The target is a transcriptional regulator of the Rrf2 family from Desulfovibrionales. The site addressed here by a nanobody combines helices and a connecting loop in the N-terminal part of the protein with a stretch near its C-terminus.

Target sequence: MKLSAKSRYASRILLDLALHNEGVPHRVNDISERTGITVPFIEQIIKPLKHAGMVASKRGAAGGHQLNRSAKDITLGDIVRVMEGSVELSACLSDPKLCGRTENCLTRAAWQRATDAMLRELDTITLAELAKGAPNCCQLAEDYFDRNQPL

Starting nanobody: QVQLVESGGGLVQPGGSLRLSCAASGFTFDSDYISATGWFRQAPGQGLEAVAAISRSGRYTYYADSVKGRFTISRDNSKNTLYLQMNSLRAEDTAVYYCAARTMPESPDSPPETYWGQGTLVTVSS

The two are predicted to dock like this:
């Protein structure tokens, strides 16, 4: 199993909002410049985050996006659930009829245990904790350039 | 065809100044698909180090702690050229300096890419 780009970018967008939580909405262009994510992609990512109540949006000239929950109440597990819909190591966990056997798939319980363990670990990592380890907002270029990227 | 060409390197004494240039062709530094452009350096026997970067609009800049206050990144969009003004140079600034540009992902499955120049040597020696 591999987390989609949506989950990774949702985490970056939410972290940006947490680091700049000044009580006012942030314009999408400013979020784009700080995160390095295109405006259309940010808007695509924000949509499910709004539906889940993590982000609030305001229209108009003073509009933008901001956190709608405390950063201490948002976990990586919450983000992954919103962005991925369901998180399973095997397709038959989400739809038992996809298992090639009856409802008594012999390995289903093992895959469910592994999935639950992964989600429990992700649920221990809050946005507030990530924000404490992050440099100030002026680390934009470090997000753009990977020091280990091959030449 | 994308190309980045650095120039302005050379030999300079400690305390001196140099201005590096990076001319781009095949894309523009202010393109919507570019997230940031910047300078990296690699000293002999060392790894690659990020030195400075500037966002697409120029509104956000980054400097490594080792160069803050001494180096200034800038860009001239009419010439499609990125600059690094290096003042108060020290022996530890000796390195090959690379210009780089990083793309933005347009979709969830498009990874960002980095365009690199060939490098220009800066030697700071008395």
């Amino acid at each position: 199993m591999k987390l989609s780009a949506k989950s990774r970018y949702a985490s970056r967008i939410l972290l940006d909002l947490a680091l700049h939580n000044e009580g006012v909405p942030h314009r999408v262009n400013d979020i784009s410049e700080r995160t390095g994510i295109t405006v259309p992609f940010i808007e695509q990512i924000i949509k499910p985050l709004k539906h889940a109540g993590m982000v609030a949006s305001k229209r108009g000239a003073a509009g933008g996006h901001q956190l709608n929950r405390s950063a201490k109440d948002i976990t990586l597990g919450d983000i992954v659930r919103v962005m991925e819909g369901s998180v399973e190591l095997s397709a038959c966990l989400s739809d038992p009829k996809l298992c090639g056997r009856t409802e008594n798939c012999l390995t289903r319980a093992a895959w469910q245990r592994a999935t639950d363990a992964m989600l429990r670990e992700l649920d221990t990592i809050t946005l507030a904790e990530l924000a404490k380890g992050a440099p100030n907002c002026c680390q934009l270029a470090e997000d753009y350039f990977d020091r280990n990227q091959p030449l | 065809q994308v190309q980045l060409v650095e120039s302005g390197g050379g030999l300079v004494q400690p305390g001196g100044s140099l201005r590096l240039s990076c001319a781009a062709s095949g894309f523009t530094f202010d393109s919507d698909y570019i997230s940031a452009t910047g300078w990296f350096r690699q000293a002999p026997g060392q790894g690659l180090e990020a030195v400075a970067a500037i966002s697409r609009s120029g509104r956000y800049t980054y400097y490594a702690d080792s160069v803050k206050g001494r180096f200034t990144i800038s860009r001239d969009n009419s010439k499609n050229t990125l600059y690094l003004q290096m003042n108060s140079l020290r022996a530890e600034d000796t390195a090959v300096y690379y210009c780089a540009a990083r793309t933005m992902p347009e979709s969830p499955d498009s990874p960002p890419e980095t365009y690199w120049g060939q490098g220009t040597l800066v030697t700071v020696s008395s």

All structures are predictions, and every binding outcome is computed from them rather than measured. Residues are numbered sequentially along each chain, without an antibody numbering scheme. Each candidate is compared with the parent sequence, the best design up to that point.

## Candidate 1

The mutation p.Tyr60Asn replaces a CDR2 tyrosine that rests against target Glu33 and Arg34. It is expected to hurt binding and is dropped. No reliable pose emerges, but a small amide probably cannot cover those side chains as the ring does.

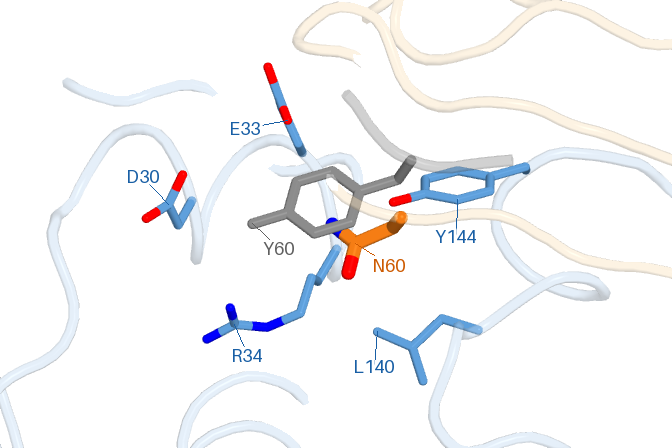
Binder p.Tyr60Asn near target Glu33 and Arg34, with the old side chain gray, the new one orange and target residues blue. These views use one predicted model apiece and draw its polar contacts as dashes; only those that persist from model to model count as bonds in the text.

## Candidate 2

With p.Tyr60Met, the ring lying on target Glu33 and Arg34 becomes a flexible hydrophobic chain. The predicted effect is negative, so tyrosine stays. The pose is uncertain, although the result suggests that hydrophobicity alone is insufficient.

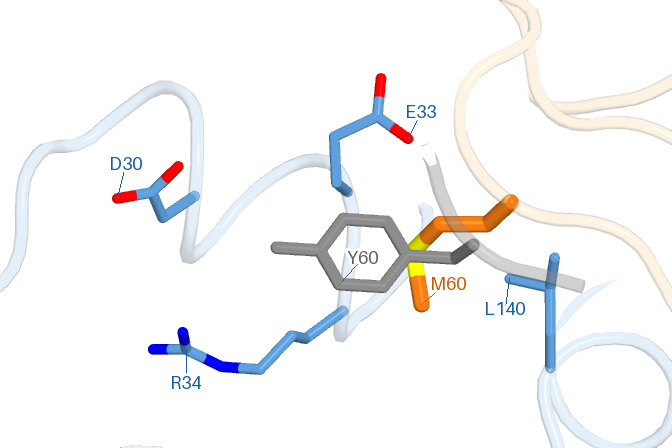
Binder p.Tyr60Met beside target Asp30, Glu33 and Arg34.

## Candidate 3

In CDR1, p.Ala36Tyr enlarges a residue touching target Tyr144 and Phe145. Predicted binding is about the same, and the parent sequence stands. The tyrosine meets target Leu140 instead, while binder Ala53 loses target Phe145, apparently an even trade.

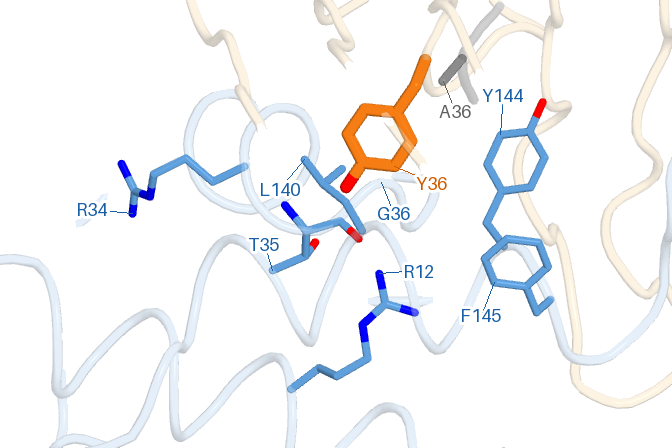
Binder p.Ala36Tyr with target Leu140, Tyr144 and Phe145.

## Candidate 4

The mutation p.Tyr60Arg puts a positive charge where the ring meets target Glu33 and Arg34. This candidate is predicted to bind worse and is discarded. Its placement is unresolved; any attraction to Glu33 may be outweighed by lost ring packing and repulsion from Arg34.

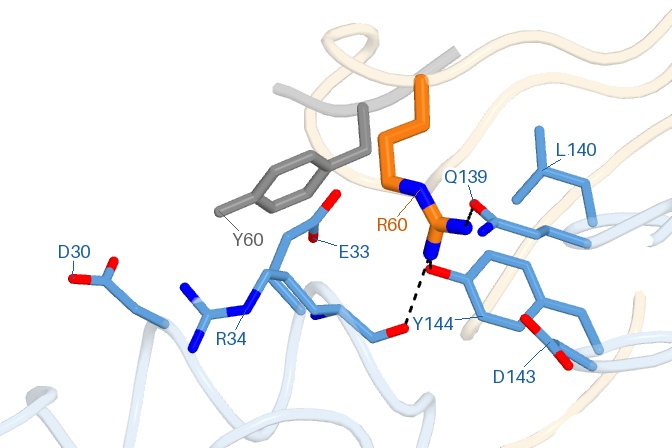
Binder p.Tyr60Arg near target Asp30, Glu33 and Arg34.

## Candidate 5

In CDR3, p.Pro112Gly removes a proline that grazes target Tyr9. The predicted effect is roughly neutral, and proline remains. That contact may matter little, though the variant yields no dependable pose to confirm this.

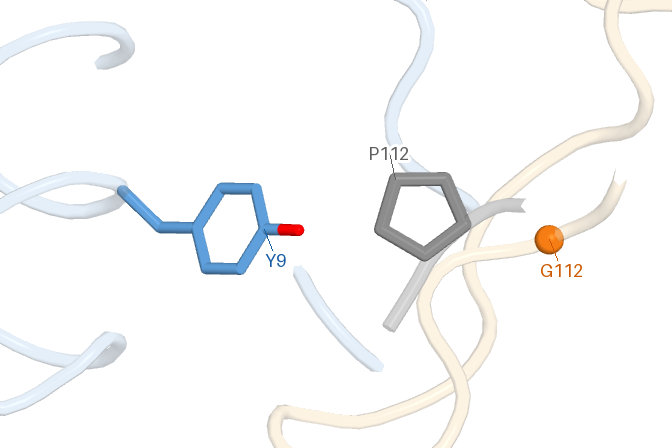
Binder p.Pro112Gly with target Tyr9.

## Candidate 6

The mutation p.Ser107Asp adds negative charge at a CDR3 position only just touching target Phe41. It is predicted to diminish binding and is set aside. The complex cannot be modelled confidently, and so slight a contact does not explain the loss.

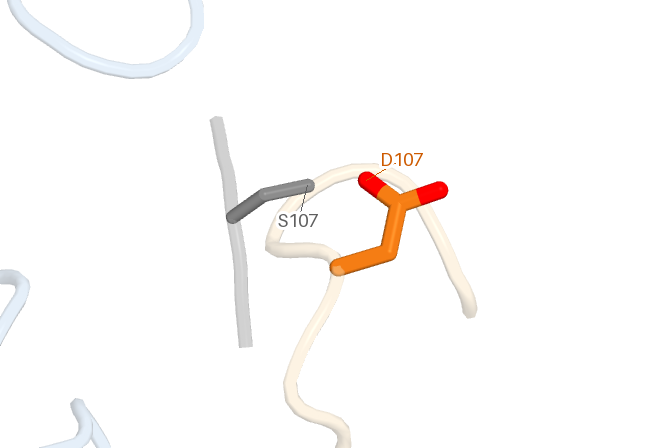
Binder p.Ser107Asp, with no target residue close enough to draw.

## Candidate 7

In CDR2, p.Ser55Thr adds a methyl group to a residue that lies against target Glu33 and hydrogen-bonds to it. The modelled interaction gets stronger, and Thr55 enters the parent sequence. Both contacts persist, so the gain may come from the branched side chain holding its hydroxyl more firmly in place.

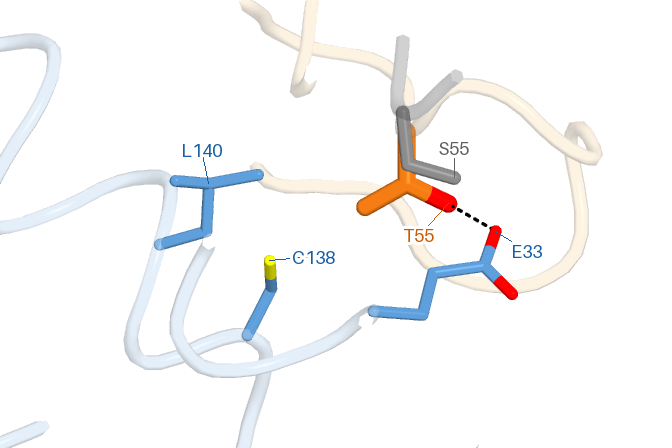
Binder p.Ser55Thr with target Glu33, Cys138 and Leu140.

## Candidate 8

The mutation p.Arg59Tyr replaces the CDR2 arginine that forms a salt bridge with target Asp30. The predicted effect is strongly negative, and arginine is retained. No trustworthy pose results, plausibly because neutral tyrosine cannot supply the charge pairing.

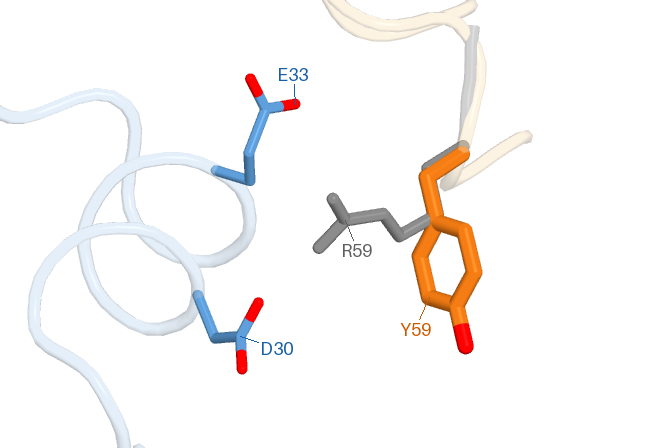
Binder p.Arg59Tyr beside target Asp30 and Glu33.

## Candidate 9

In CDR3, p.Arg102Thr shortens a residue that forms a salt bridge with target Asp143 and leans on Tyr144. Predicted binding hardly changes, and the mutation is not adopted. Threonine keeps only the Tyr144 contact, and binder Tyr62 loses target Ala141. New packing of binder Pro105 and Glu106 against target Ile37 and Thr38, respectively, may compensate.

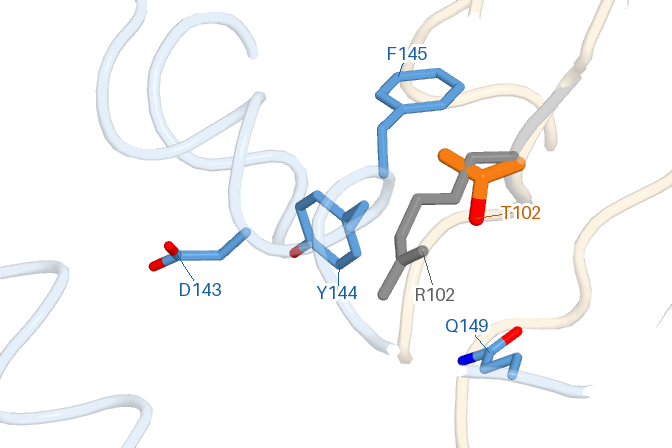
Binder p.Arg102Thr near target Asp143 and Tyr144.

## Candidate 10

The mutation p.Ala36Arg lengthens a residue that, in the current parent sequence, merely brushes target Leu140 and Tyr144. The modelled interaction is about as strong as before, so alanine stays.

In a shifted pose, arginine packs against both, hydrogen-bonds to the Leu140 backbone and forms a salt bridge with target Asp143, whose backbone also gains a bond from binder Arg102. The nearby positive charge of target Arg12 and the separation of binder Tyr98 from target Leu151 may cancel these gains.

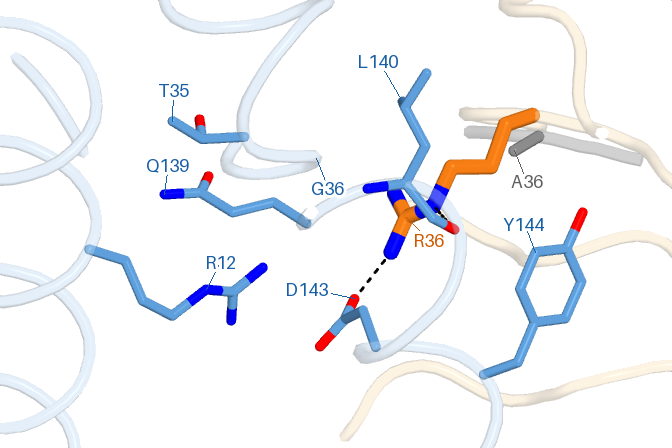
Binder p.Ala36Arg among target Arg12, Leu140, Asp143 and Tyr144.

## Candidate 11

This candidate carries p.Thr37Gln + p.Gly58Ile + p.Tyr60Pro + p.Pro108Ala. On the binder, Thr37 has no stable contact, Gly58 skims target Glu33, and Pro108 rests on target Phe41; Tyr60 covers target Glu33 and Arg34, hydrogen-bonding to the latter. The set is expected to hurt binding greatly and is rejected. No convincing pose is found. Losing Tyr60 is a likely contributor, given the earlier substitutions, but the effects cannot be separated.

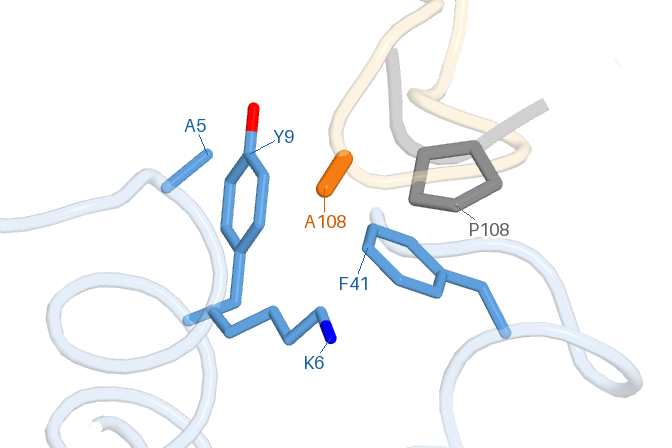
Binder p.Pro108Ala with target Lys6, Tyr9 and Phe41.

## Candidate 12

In CDR1, p.Ser35Asp alters a residue in light contact with target Gly36. The modelled interaction gets much weaker, and serine is kept. With the pose undetermined, one possibility is that the carboxylate would shed water at this loop without finding a compensating partner.

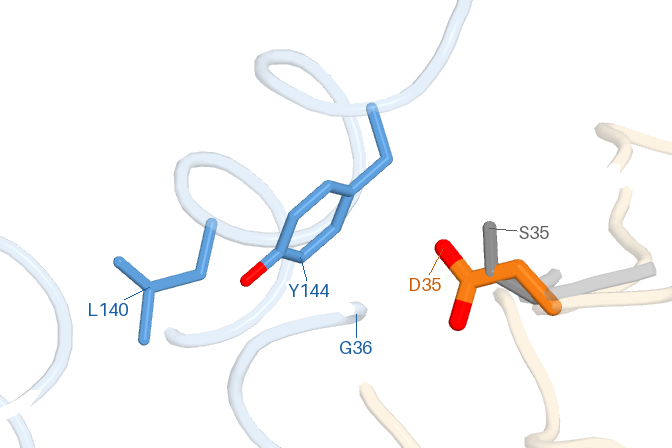
Binder p.Ser35Asp near target Gly36, Leu140 and Tyr144.

## Candidate 13

The mutation p.Thr55Ile exchanges the threonine that touches and hydrogen-bonds to target Glu33 for a nonpolar residue. The candidate is predicted to bind far worse and is abandoned. It has no reliable pose. Since isoleucine is also branched, the missing hydroxyl or the extra bulk is the likely cause.

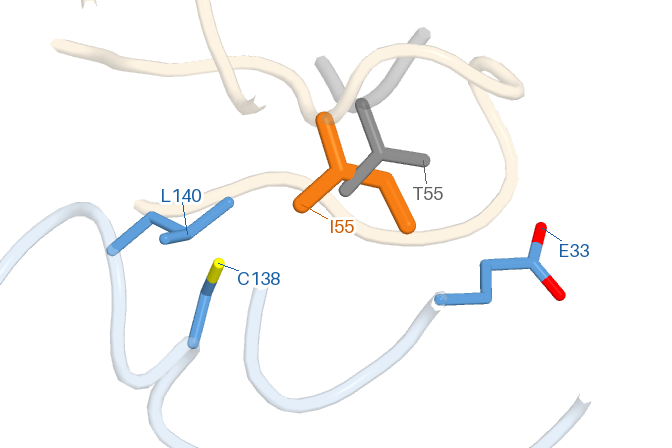
Binder p.Thr55Ile with target Glu33, Cys138 and Leu140.

## Candidate 14

In CDR3, p.Pro105Ile replaces a proline in marginal contact with target Tyr9, Gly36 and Thr38. It is predicted to boost binding greatly and joins Thr55 in the parent sequence.

The pose shifts, and isoleucine nestles against target Tyr9, Gly36, Ile37 and Phe41 while forming backbone-to-backbone hydrogen bonds with Gly36 and Thr38. Binder Glu106 also reaches Thr38, although binder Tyr98 leaves target Leu151. Proline lacks an amide hydrogen, so the benefit probably combines a new backbone donor with better filling of a hydrophobic patch.

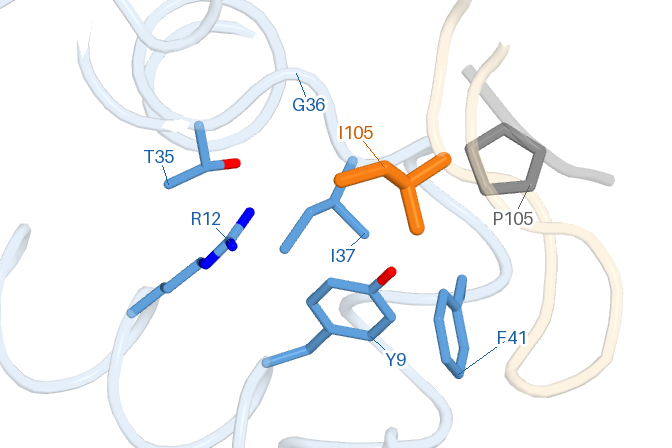
Binder p.Pro105Ile among target Tyr9, Gly36, Ile37 and Phe41.

## Candidate 15

Here the mutations are p.Asp32Pro + p.Tyr33Lys + p.Ser57Thr + p.Pro108Glu. Binder Asp32 and Tyr33 make no lasting contact, Ser57 hydrogen-bonds to target Glu33 through backbone and side chain, and Pro108 touches target Lys6 and Phe41. The combination is expected to help, and all four are carried forward.

Thr57 preserves the bonds and adds packing against Glu33, Glu108 retains only Lys6, and the binder's Pro32 and Lys33 remain unengaged. A closer fit at Glu33 or charge complementarity near Lys6 could contribute, but no mutation is tested alone.

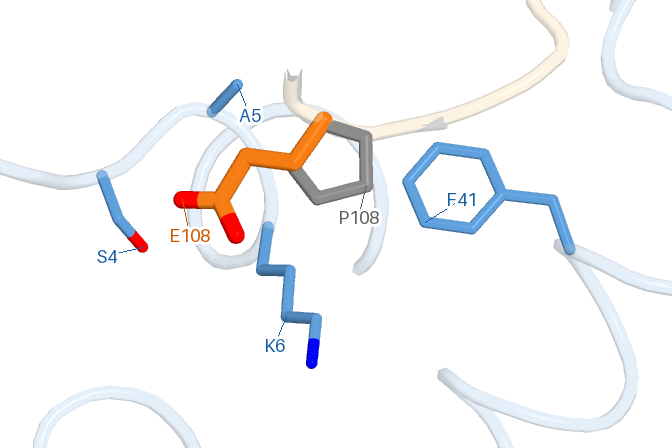
Binder p.Pro108Glu beside target Lys6 and Phe41.

## Candidate 16

This candidate combines p.Tyr60Phe + p.Glu106Arg + p.Pro112Ala + p.Thr114Glu. Binder Tyr60 lies on target Glu33 and Arg34, hydrogen-bonding to Arg34, and Glu106 meets target Thr38. Pro112 and Thr114 graze target Tyr9 and Tyr144, respectively. Predicted binding is essentially unchanged, and the parent sequence stands.

Phe60 packs against target Asp30, Glu33 and Arg34, and Arg106 keeps Thr38. Glu114 contacts Tyr144 and forms a salt bridge with target Arg147, while Ala112 disengages and binder Ile105 loses target Gly36. The ring at position 60 seems more important than its hydroxyl, though the accompanying mutations could mask a cost.

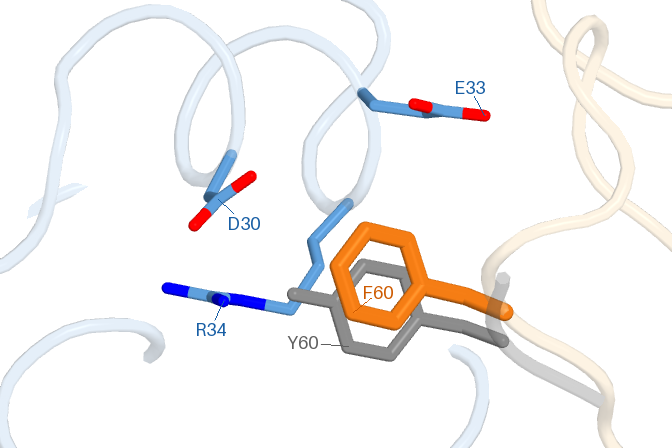
Binder p.Tyr60Phe with target Asp30, Glu33 and Arg34.

## Candidate 17

The mutations are p.Arg56Lys + p.Met104Val + p.Ile105His + p.Tyr115Ile. Binder Arg56 brushes target Glu33, Met104 spans target Gly36 to Thr38, Ile105 engages that loop and target Tyr9 and Phe41, and Tyr115 has no steady partner. The predicted effect is negative, and none is kept.

Val104 reaches only Thr38. His105 keeps the backbone bonds and adds a hydrogen bond to Tyr9, but stops packing against Gly36. Lys56 and Ile115 behave like their predecessors, while binder Thr55 gains target Cys138. Thinner hydrophobic coverage of the loop may explain the decline, though no single mutation can be blamed.

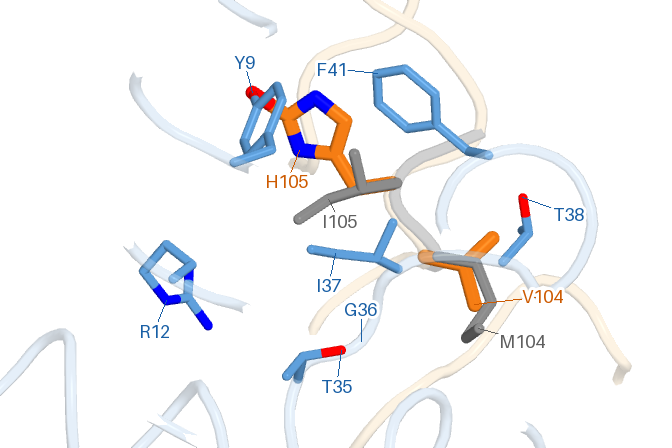
Binder p.Met104Val + p.Ile105His near target Tyr9, Gly36, Ile37, Thr38 and Phe41.

## The resulting design

Candidate 15 is the best overall and is predicted to bind far better than the starting nanobody. It carries p.Asp32Pro + p.Tyr33Lys + p.Ser55Thr + p.Ser57Thr + p.Pro105Ile + p.Pro108Glu, and its interface is modelled with confidence.

Final sequence: QVQLVESGGGLVQPGGSLRLSCAASGFTFDSPKISATGWFRQAPGQGLEAVAAITRTGRYTYYADSVKGRFTISRDNSKNTLYLQMNSLRAEDTAVYYCAARTMIESEDSPPETYWGQGTLVTVSS

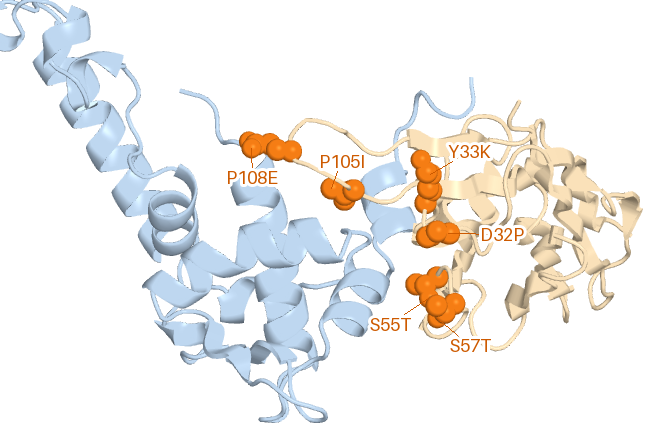
The whole final complex, with the target pale blue, the binder pale orange and side chains that differ from the start as orange spheres.

Against the target helix bearing Asp30, Glu33 and Arg34, the predictions favor a CDR2 with small hydroxyl residues at 55 and 57, arginine at 59 and an aromatic ring at 60. Threonine is preferred at 55, while its advantage at 57 is less certain.

Against the target's Gly36 to Thr38 loop and neighboring Tyr9 and Phe41, they favor isoleucine at binder position 105, offering both hydrophobic bulk and a backbone donor, probably supported by a long residue such as methionine at 104. Framework residues and Arg102 cover the target's C-terminal stretch, where binder positions 36 and 102 tolerate the substitutions tried and added salt bridges bring no clear predicted gain.

The predictions argue against aspartate at binder positions 35 and 107, a nonaromatic residue at 60, removing the charge at 59, and trading the hydroxyl at 55 for nonpolar bulk.